Antibody Fv design against an Actinomycetes metallopeptidase family protein

The target is a metallopeptidase family protein from Actinomycetes: MIEVSDERFEELVELAFDQVPQQFLDHMRNVVLLIEDFNPDSPYILGLYHGVALTERTFNHGGLPDSITIYKGALQNYCNSEEQLVEQVRVTVLHEIGHYFGLGEEDLHRLGYA

The starting Fv, with heavy and light chains each numbered sequentially: VH: QVQLQESGPGLVKPSETLSLTCTVSGFLIRFRLSHWVRQAPGKGLEWLGVIVPGEFDLYNTPFTSRLTISVDTSKNQFSLKLSSVTAADTAVYYCARELTRSLYHWGQGTLVTVSS VL: EIVLTQSPDFQSVTPKEKVTITCRASQSINNNEHWYQQKPDQSPKLLIKHVNELLSGIPSRFSGSGSGTDFTLTINSLEAEDAATYYCQQNPGERLTFGQGTKLEIK

Folding the sequences together gives this model.
Amino acid sequence: MIEVSDERFEELVELAFDQVPQQFLDHMRNVVLLIEDFNPDSPYILGLYHGVALTERTFNHGGLPDSITIYKGALQNYCNSEEQLVEQVRVTVLHEIGHYFGLGEEDLHRLGYA
Amino acid sequence: QVQLQESGPGLVKPSETLSLTCTVSGFLIRFRLSHWVRQAPGKGLEWLGVIVPGEFDLYNTPFTSRLTISVDTSKNQFSLKLSSVTAADTAVYYCARELTRSLYHWGQGTLVTVSS
Amino acid sequence: EIVLTQSPDFQSVTPKEKVTITCRASQSINNNEHWYQQKPDQSPKLLIKHVNELLSGIPSRFSGSGSGTDFTLTINSLEAEDAATYYCQQNPGERLTFGQGTKLEIK
């Protein structure tokens, strides 16, 4: 278990986004990033994509945004150092972005995002 | 370090459009909920609306016909336009960003006076 | 629309005393309730998120409690610098509203 401030945790999330190839960020539309302590259904869920993957739609105007939620409490419990937290935040963020683009769990494992 | 800074004219004539910009540093606004809040002199906080870059926005009900919030992700800025203003729109205007359902970071606020 | 009603609107208190401010929601907001402090001529500052989670750097004399529709901000031993207006806020992920505010003065 490791604890960091909300501000520091958000910096780690921003660092993870900096590692996403720009062409993927440019295709992400109507998506919000949320940071929460725990998923209400499980304290072990590290991240969650909620919405319709990009590969399953052609265009989305005016609807509620898809969300990528990163669970700070769960990640802090999962990790034992800030160094491990930095890496696990990165993996979690990129994993959920993968779901936005329609990647499955097997694809995410193969790419190192599982 | 996260910073938000409001800018724009401090004086606006009645019936005209109030226009403000929030410049953000220390994080990218592209995937974040960005808010406008105002406070009339001696009054409480009044939420105006929220935007995510793209096409999602949601305005407080009294403002739906007059308010537009917009984003320029290349400049890391978001903006407020409030049309047909009256003296009742005189207030300090704050930009703020949401984290964990709460408004974690606020600008310093800018006073806009609606007067002839 | 969810209305938040704070009580009291105004309170004059002596340093070292315990202060309690309430926030009542017109319908259940679960734990989506937050508290802000605003000192004169300053921006609001988030003190407590999700009912009882104190932000880093906020003195431990501040605490929050409640659930559903009834919420409380407590200052256990008031300090002079705590003179401010306090707001509760709710956000279920849609429209956000604030309480009307509670002004505390130190006398």
């Amino acid at each position: 278990m490791i604890e960091v401030s909300d501000e520091r945790f958000e910096e780690l999330v921003e660092l993870a986004f900096d590692q996403v190839p720009q062409q993927f960020l440019d295709h992400m539309r109507n998506v919000v990033l949320l940071i929460e302590d725990f998923n209400p259904d499980s304290p072990y869920i590290l991240g969650l994509y909620h919405g319709v993957a990009l590969t399953e739609r052609t265009f989305n105007h005016g609807g509620l945004p898809d969300s990528i939620t990163i669970y700070k409490g769960a990640l802090q419990n999962y990790c034992n150092s800030e160094e491990q937290l930095v890496e696990q935040v990165r993996v979690t963020v990129l994993h959920e972005i993968g779901h936005y683009f329609g990647l499955g769990e097997e694809d995410l494992h193969r790419l190192g995002y599982a | 370090q996260v910073q938000l800074q409001e800018s724009g004219p401090g004086l606006v004539k009645p019936s005209e459009t109030l226009s403000l910009t929030c410049t953000v540093s220390g994080f990218l606004i592209r995937f974040r909920l960005s808010h406008w809040v105002r406070q009339a002199p001696g009054k409480g906080l009044e939420w105006l609306g929220v935007i995510v870059p793209g096409e999602f926005d949601l305005y407080n009900t009294p403002f739906t016909s007059r308010l537009t919030i917009s984003v320029d992700t290349s400049k890391n800025q978001f903006s407020l336009k409030l049309s047909s203003v009256t003296a009742a729109d005189t207030a300090v205007y704050y930009c703020a960003r949401e984290l964990t359902r709460s408004l974690y970071h606020w600008g310093q606020g800018t006073l806009v006076t609606v007067s002839s | 629309e969810i209305v938040l009603t704070q009580s009291p609107d105004f309170q004059s208190v002596t340093p070292k005393e315990k202060v309690t401010i309430t926030c009542r929601a017109s319908q259940s907001i679960n734990n989506n309730e937050h508290w802000y402090q605003q000192k004169p001529d300053q921006s609001p500052k988030l003190l407590i998120k999700h009912v009882n989670e104190l932000l880093s750097g906020i003195p431990s004399r501040f605490s929050g409690s409640g659930s559903g529709t009834d919420f409380t901000l407590t200052i256990n031993s008031l300090e002079a610098e705590d003179a401010a207006t306090y707001y509760c806020q709710q956000n279920p992920g849609e429209r956000l509203t604030f309480g009307q505010g509670t002004k505390l003065e130190i006398k």

Every structure and outcome here reflects a prediction model's view of the interface, and none is a lab measurement.

The first step is heavy R32Y, in CDR-H1, and scoring it suggests poorer binding to the target. The mutation trades a flexible, positively charged side chain for a neutral aromatic one. Neither the starting design nor the mutant can be placed on the target with confidence, so there are no contacts to explain the difference. Heavy Arg32 stays.

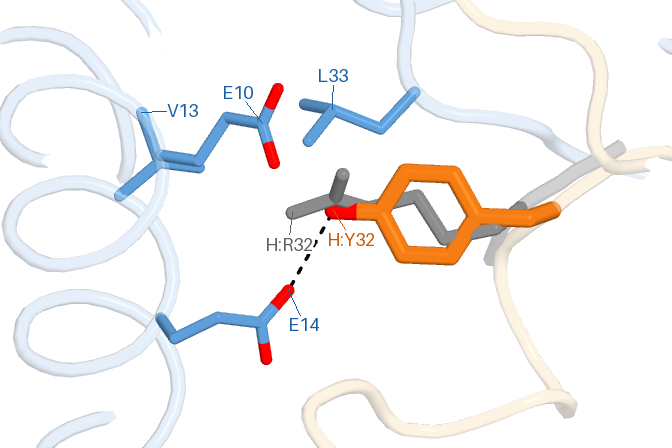
Heavy R32Y near target Glu10, Glu14 and Leu33, with the old side chain in gray, the new one in orange and target residues in blue. Only one of the repeated predictions is pictured each time, with dashes for its possible hydrogen bonds; only those that persist from model to model count as bonds in the text.

With heavy E55D, in CDR-H2, the binder is predicted to hold the target more firmly. The mutation keeps the negative charge and shortens the side chain by one carbon. The Fv now settles into a defined position, where heavy Asp55 only grazes target Asn30 and Gly62. Such light contact does not account for the gain, although the shorter side chain may be easier to fit beside these target loops. This becomes the best design so far.

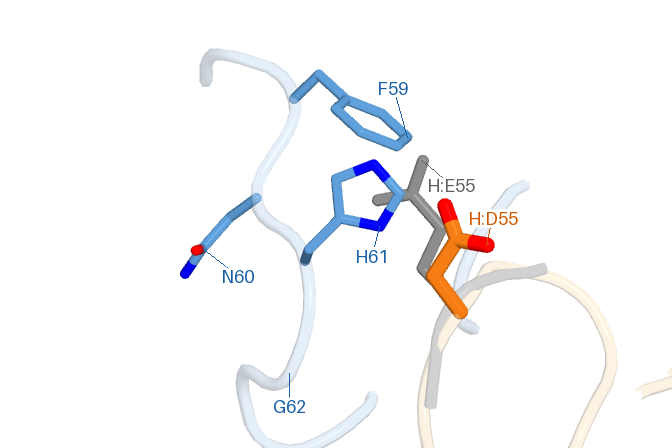
Heavy E55D beside target Phe59, Asn60, His61 and Gly62.

In the heavy G54E mutant, predicted target binding is diminished. Heavy Gly54, also in CDR-H2, just brushes target Asn30, and with glutamate there the model loses confidence in the complex. Glycine needs little room and allows backbone turns that other residues resist, so a larger, charged residue may crowd the site or distort the loop. The glycine is kept.

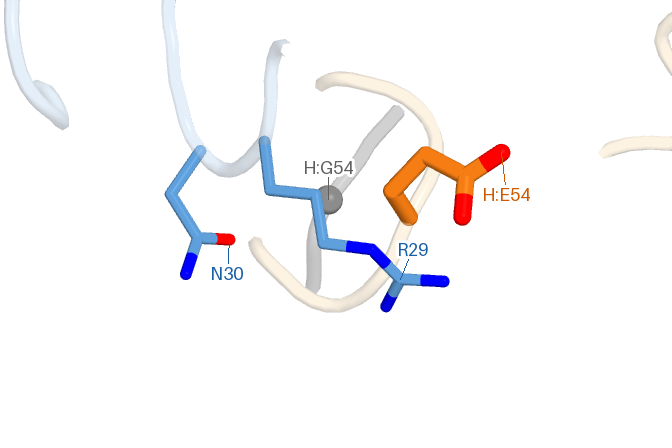
Heavy G54E beside target Arg29 and Asn30.

For light K49H, the model expects binding to fall. Light Lys49 is a framework residue, yet it forms a salt bridge with target Asp6. The histidine version has no reliable placement. Histidine is shorter than lysine and mostly uncharged at neutral pH, so it probably cannot supply the same charge pairing. The mutation is dropped.

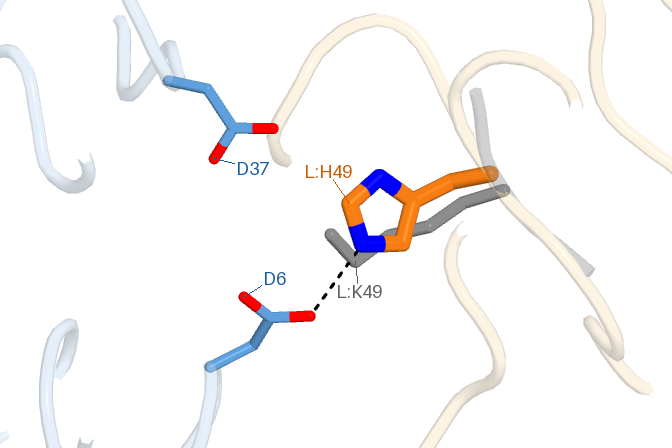
Light K49H with target Asp6 and Asp37.

Scoring heavy R30Y, in CDR-H1, suggests roughly unchanged binding to the target. Heavy Arg30 lies against target Leu25 and makes a salt bridge with target Asp26. Tyrosine keeps the Leu25 contact and hydrogen bonds to target Gln22 and Asp26. Elsewhere, heavy Phe31 gains contact with target Leu33, and heavy Pro53 gains a backbone-to-backbone hydrogen bond with target Asn30. These additions seem only to offset the lost salt bridge, and the best design so far retains arginine.

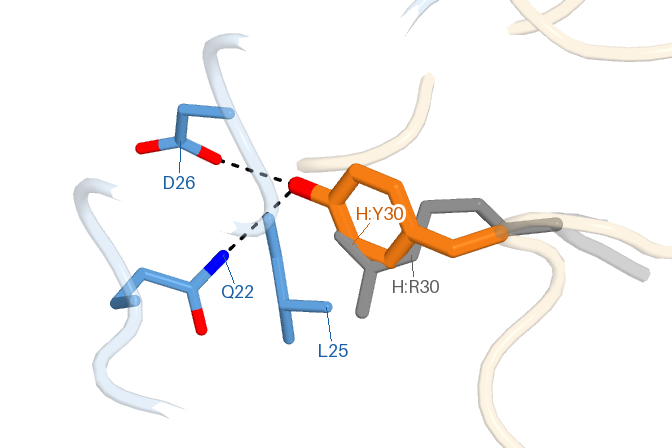
Heavy R30Y with target Gln22, Leu25 and Asp26.

With heavy L99K, in CDR-H3, the binder is expected to hold the target less firmly. Heavy Leu99 rests against target Ile35, a pairing of two hydrophobic side chains, whereas the lysine mutant cannot be docked with any certainty. A likely reason is the cost of pulling a charged group out of water and setting it against a nonpolar surface. Leucine remains.

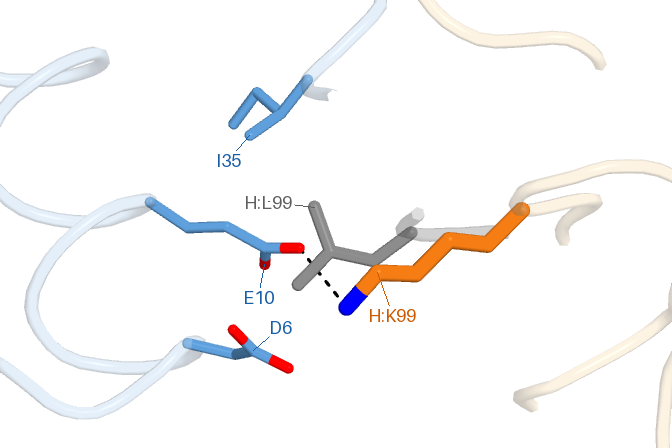
Heavy L99K near target Asp6, Glu10 and Ile35.

The heavy T100Y mutant shows enhanced target binding in the prediction. At this CDR-H3 position, threonine contacts only target Ile35. Tyrosine spreads across target Asp6, Ile35, Glu36, Asp37 and Lys72, hydrogen bonds to Asp6, and pairs its backbone with that of Ile35. Heavy Arg30 also picks up a hydrogen bond to the backbone of target Leu25. A broad ring with a polar tip appears to suit this mix of nonpolar and charged surface, much of which threonine is too small to reach. The mutation is carried forward with heavy E55D.

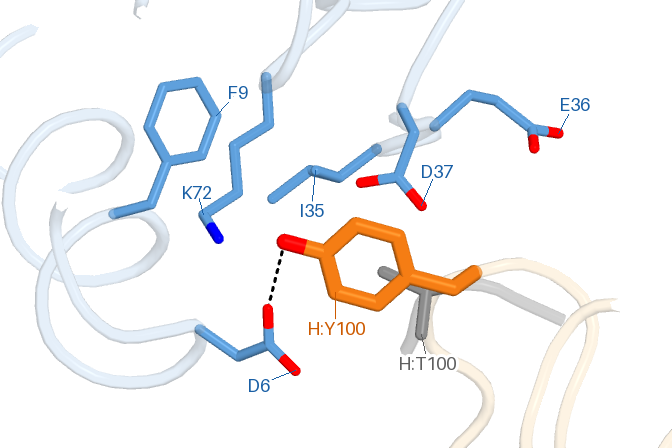
Heavy T100Y among target Asp6, Phe9, Ile35, Glu36, Asp37 and Lys72.

For heavy Y104R, at the end of CDR-H3, the model expects binding to fall. Heavy Tyr104 leans on target Asp6 and hydrogen bonds to it. Arginine gives this up for a salt bridge with target Glu7, while heavy Phe27 gains contact with target Glu14 and heavy Leu99 with target Glu10. A positive charge looks like a natural match for this acidic helix, but the fit of the tyrosine is apparently worth more. Tyrosine is retained.

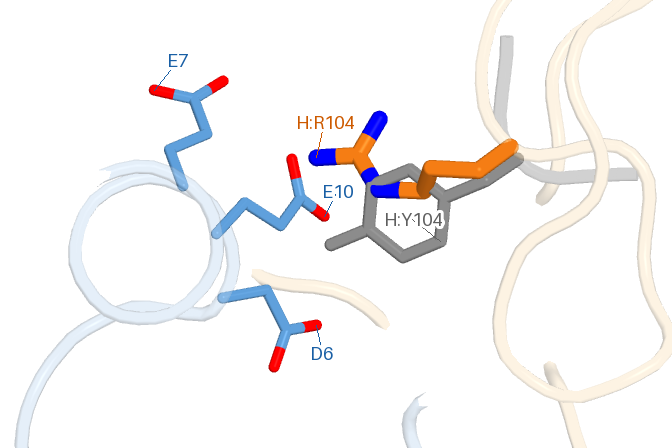
Heavy Y104R beside target Asp6, Glu7 and Glu10.

Scoring heavy R32Y again, now alongside heavy Asp55 and Tyr100, suggests much poorer binding to the target. This time the role of heavy Arg32 is visible: it forms a salt bridge with target Glu14 and lies against target Leu33. Tyrosine could offer nonpolar contact but has no charge for the glutamate, which may be why the mutant has no dependable position on the target. The mutation is again set aside.

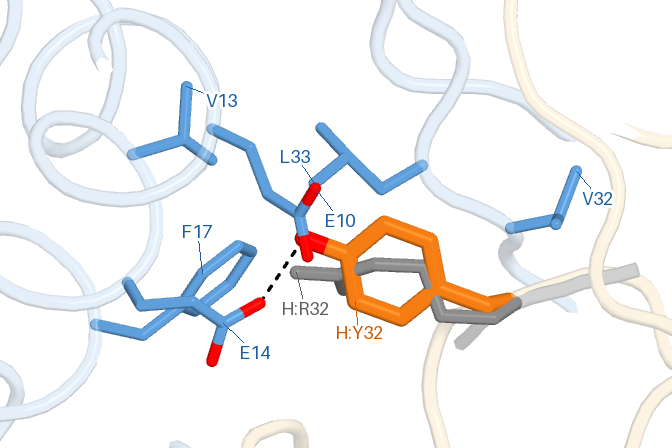
Heavy R32Y with target Glu10, Val13, Glu14, Phe17, Val32 and Leu33.

With heavy R30Y, also a repeat, the modelled binder holds the target less firmly. Heavy Arg30 now hydrogen bonds to the backbone of target Leu25, in addition to its Leu25 packing and its salt bridge with target Asp26. Tyrosine manages only a hydrogen bond to Asp26, and heavy Arg32 loses its contact with target Leu33. The same mutation is neutral before heavy T100Y arrives, so a substitution's value can depend on the rest of the interface. Arginine stays.

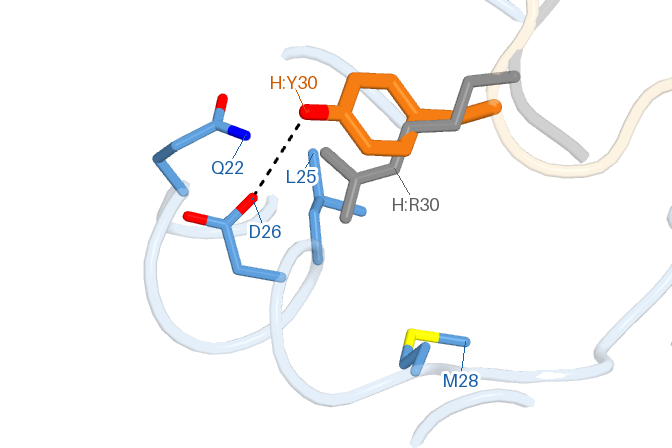
Heavy R30Y near target Gln22, Leu25, Asp26 and Met28.

In the heavy Y104Q mutant, computed target binding is greatly diminished. Where tyrosine packs against target Asp6 and hydrogen bonds to it, glutamine leaves the arrangement of the whole complex uncertain. Glutamine can form hydrogen bonds too, so polarity alone seems insufficient without the reach and flat face of the ring. The best design so far is unchanged.

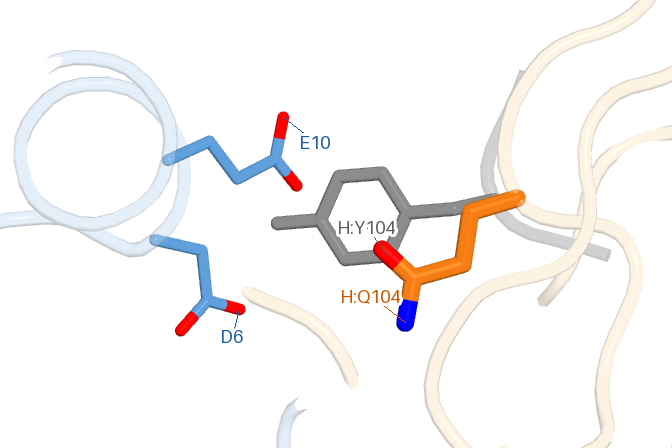
Heavy Y104Q with target Asp6 and Glu10.

For light E94Y, in CDR-L3, the model expects binding to rise sharply. Light Glu94 makes no consistent contact with the target, while tyrosine settles onto target Val32, Leu64 and Pro65. This hydrophobic patch offers little to a carboxylate, and covering it with a ring is the likely source of the gain. Removing a negative charge near an acidic target may help as well. Elsewhere, heavy Leu99 gains contact with target Glu10, and heavy Tyr100 loses a hydrogen bond to target Asp6 and its packing against target Glu36. The mutation joins heavy E55D and T100Y in the best design so far.

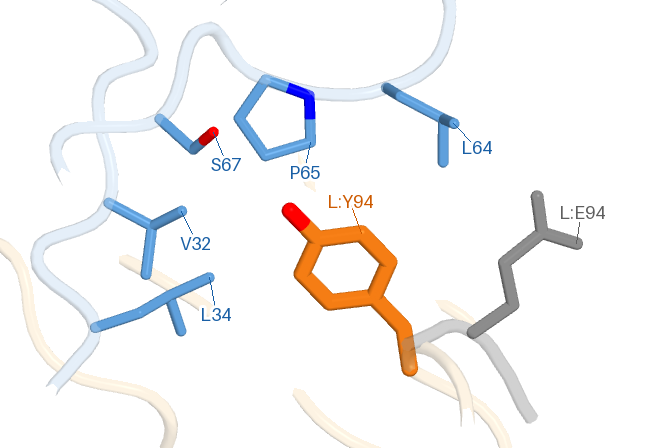
Light E94Y with target Val32, Leu34, Leu64, Pro65 and Ser67.

Scoring heavy R32G suggests far poorer binding to the target. By this step, heavy Arg32 bridges to both Glu10 and Glu14 on the target helix while still touching target Leu33. Glycine has no side chain to do either job and makes no lasting contact. Heavy Tyr100 also shifts, regaining target Glu36 and losing target Lys72. The missing salt bridges and packing probably explain most of the drop, and the mutation is discarded.

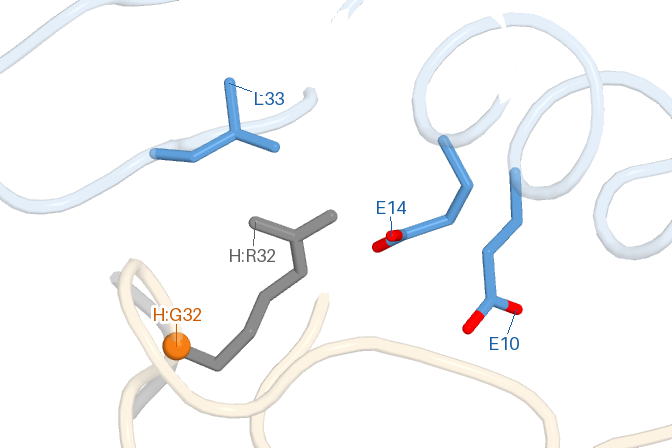
Heavy R32G near target Glu10, Glu14 and Leu33.

With heavy Y104I, the binder is predicted to hold the target much less firmly. Heavy Tyr104 at this point packs against and hydrogen bonds to both target Asp6 and Glu7. Isoleucine, shorter and wholly nonpolar, keeps no stable contact. Since charged, polar and hydrophobic replacements all fall short, the site seems to favor a ring and a hydrogen bond donor in the same side chain. Tyrosine stays.

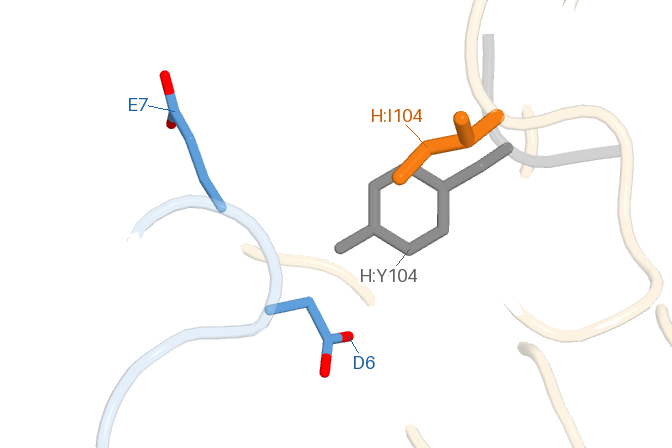
Heavy Y104I beside target Asp6 and Glu7.

In the light H50K mutant, predicted target binding is about preserved. Light His50, in CDR-L2, only skims target Asp37, whereas lysine forms a salt bridge with target Glu36. The new bridge brings no clear benefit, perhaps because its attraction is offset by the cost of shedding water and fixing a flexible side chain. Histidine is kept.

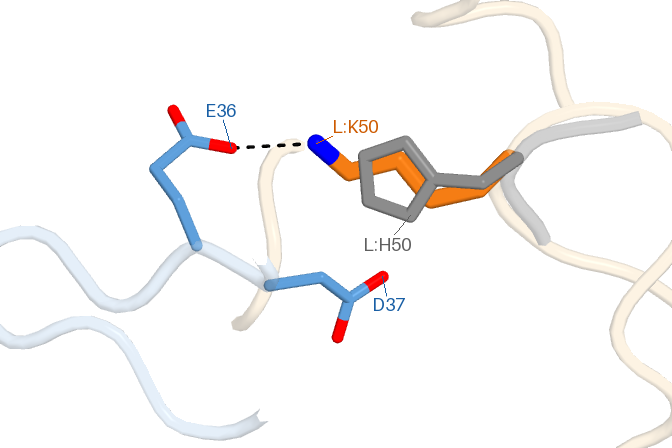
Light H50K beside target Glu36 and Asp37.

For heavy R32Q, the model expects binding to fall. Glutamine loses the salt bridges that arginine makes with target Glu10 and Glu14, and it only just reaches target Leu33. The loss is smaller than with glycine, possibly because some side chain remains to fill the space. Tyrosine, glycine and glutamine all lack a positive charge, which points to charge pairing as a main contribution here. Arginine is retained.

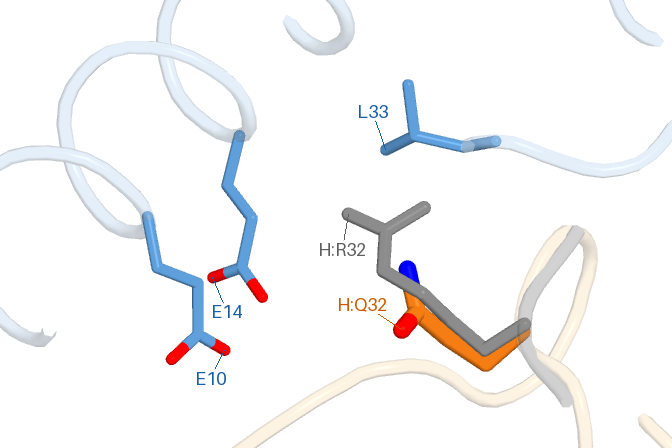
Heavy R32Q with target Glu10, Glu14 and Leu33.

The best design overall carries heavy E55D, heavy T100Y and light E94Y. It has a confidently modelled interface and is predicted to bind far better than the starting Fv.

Its sequence: VH: QVQLQESGPGLVKPSETLSLTCTVSGFLIRFRLSHWVRQAPGKGLEWLGVIVPGDFDLYNTPFTSRLTISVDTSKNQFSLKLSSVTAADTAVYYCARELYRSLYHWGQGTLVTVSS VL: EIVLTQSPDFQSVTPKEKVTITCRASQSINNNEHWYQQKPDQSPKLLIKHVNELLSGIPSRFSGSGSGTDFTLTINSLEAEDAATYYCQQNPGYRLTFGQGTKLEIK

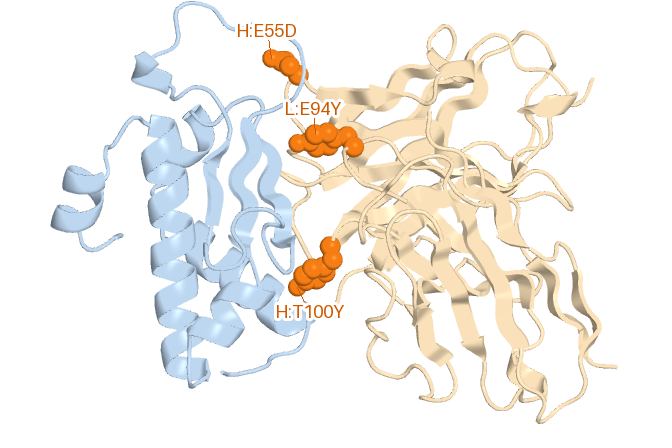
The whole final complex, with the target in pale blue, the binder in pale orange and the side chains that differ from the start as orange spheres.

Against this target, the predictions favor positive side chains placed at specific acidic residues: heavy Arg32 at target Glu10 and Glu14, heavy Arg30 at target Asp26, and light Lys49 at target Asp6. Heavy Arg97 and Arg101 also bridge to target Glu10 and Glu36 respectively, though no step tests them. Light Glu53 sits close to the like-charged target Asp37, a possible weakness that is also untested.

The predictions likewise favor aromatic and nonpolar cover. Light Tyr94 lies on target Val32, Leu64 and Pro65, heavy Leu99 and Tyr100 lie on target Ile35, and heavy Tyr104 brings both a ring and hydrogen bonds to target Asp6 and Glu7. Among the unmutated positions, heavy Leu33, Val52 and Phe56 share the patch under light Tyr94, and heavy Phe31 nestles among target Phe17, Leu25, Met28 and Val31 while its backbone pairs with target Leu33. In CDR-H2, the shorter options, heavy Gly54 and Asp55, fare better than glutamate.

The predictions argue against neutralizing the established salt bridges, putting a charge at heavy 99 or light 94, and giving up the ring at heavy 104. Extra positive charge is not enough by itself, even on so acidic a target: new salt bridges from heavy 104 and light 50 bring no predicted gain, while the largest improvement comes from laying a tyrosine on hydrophobic surface.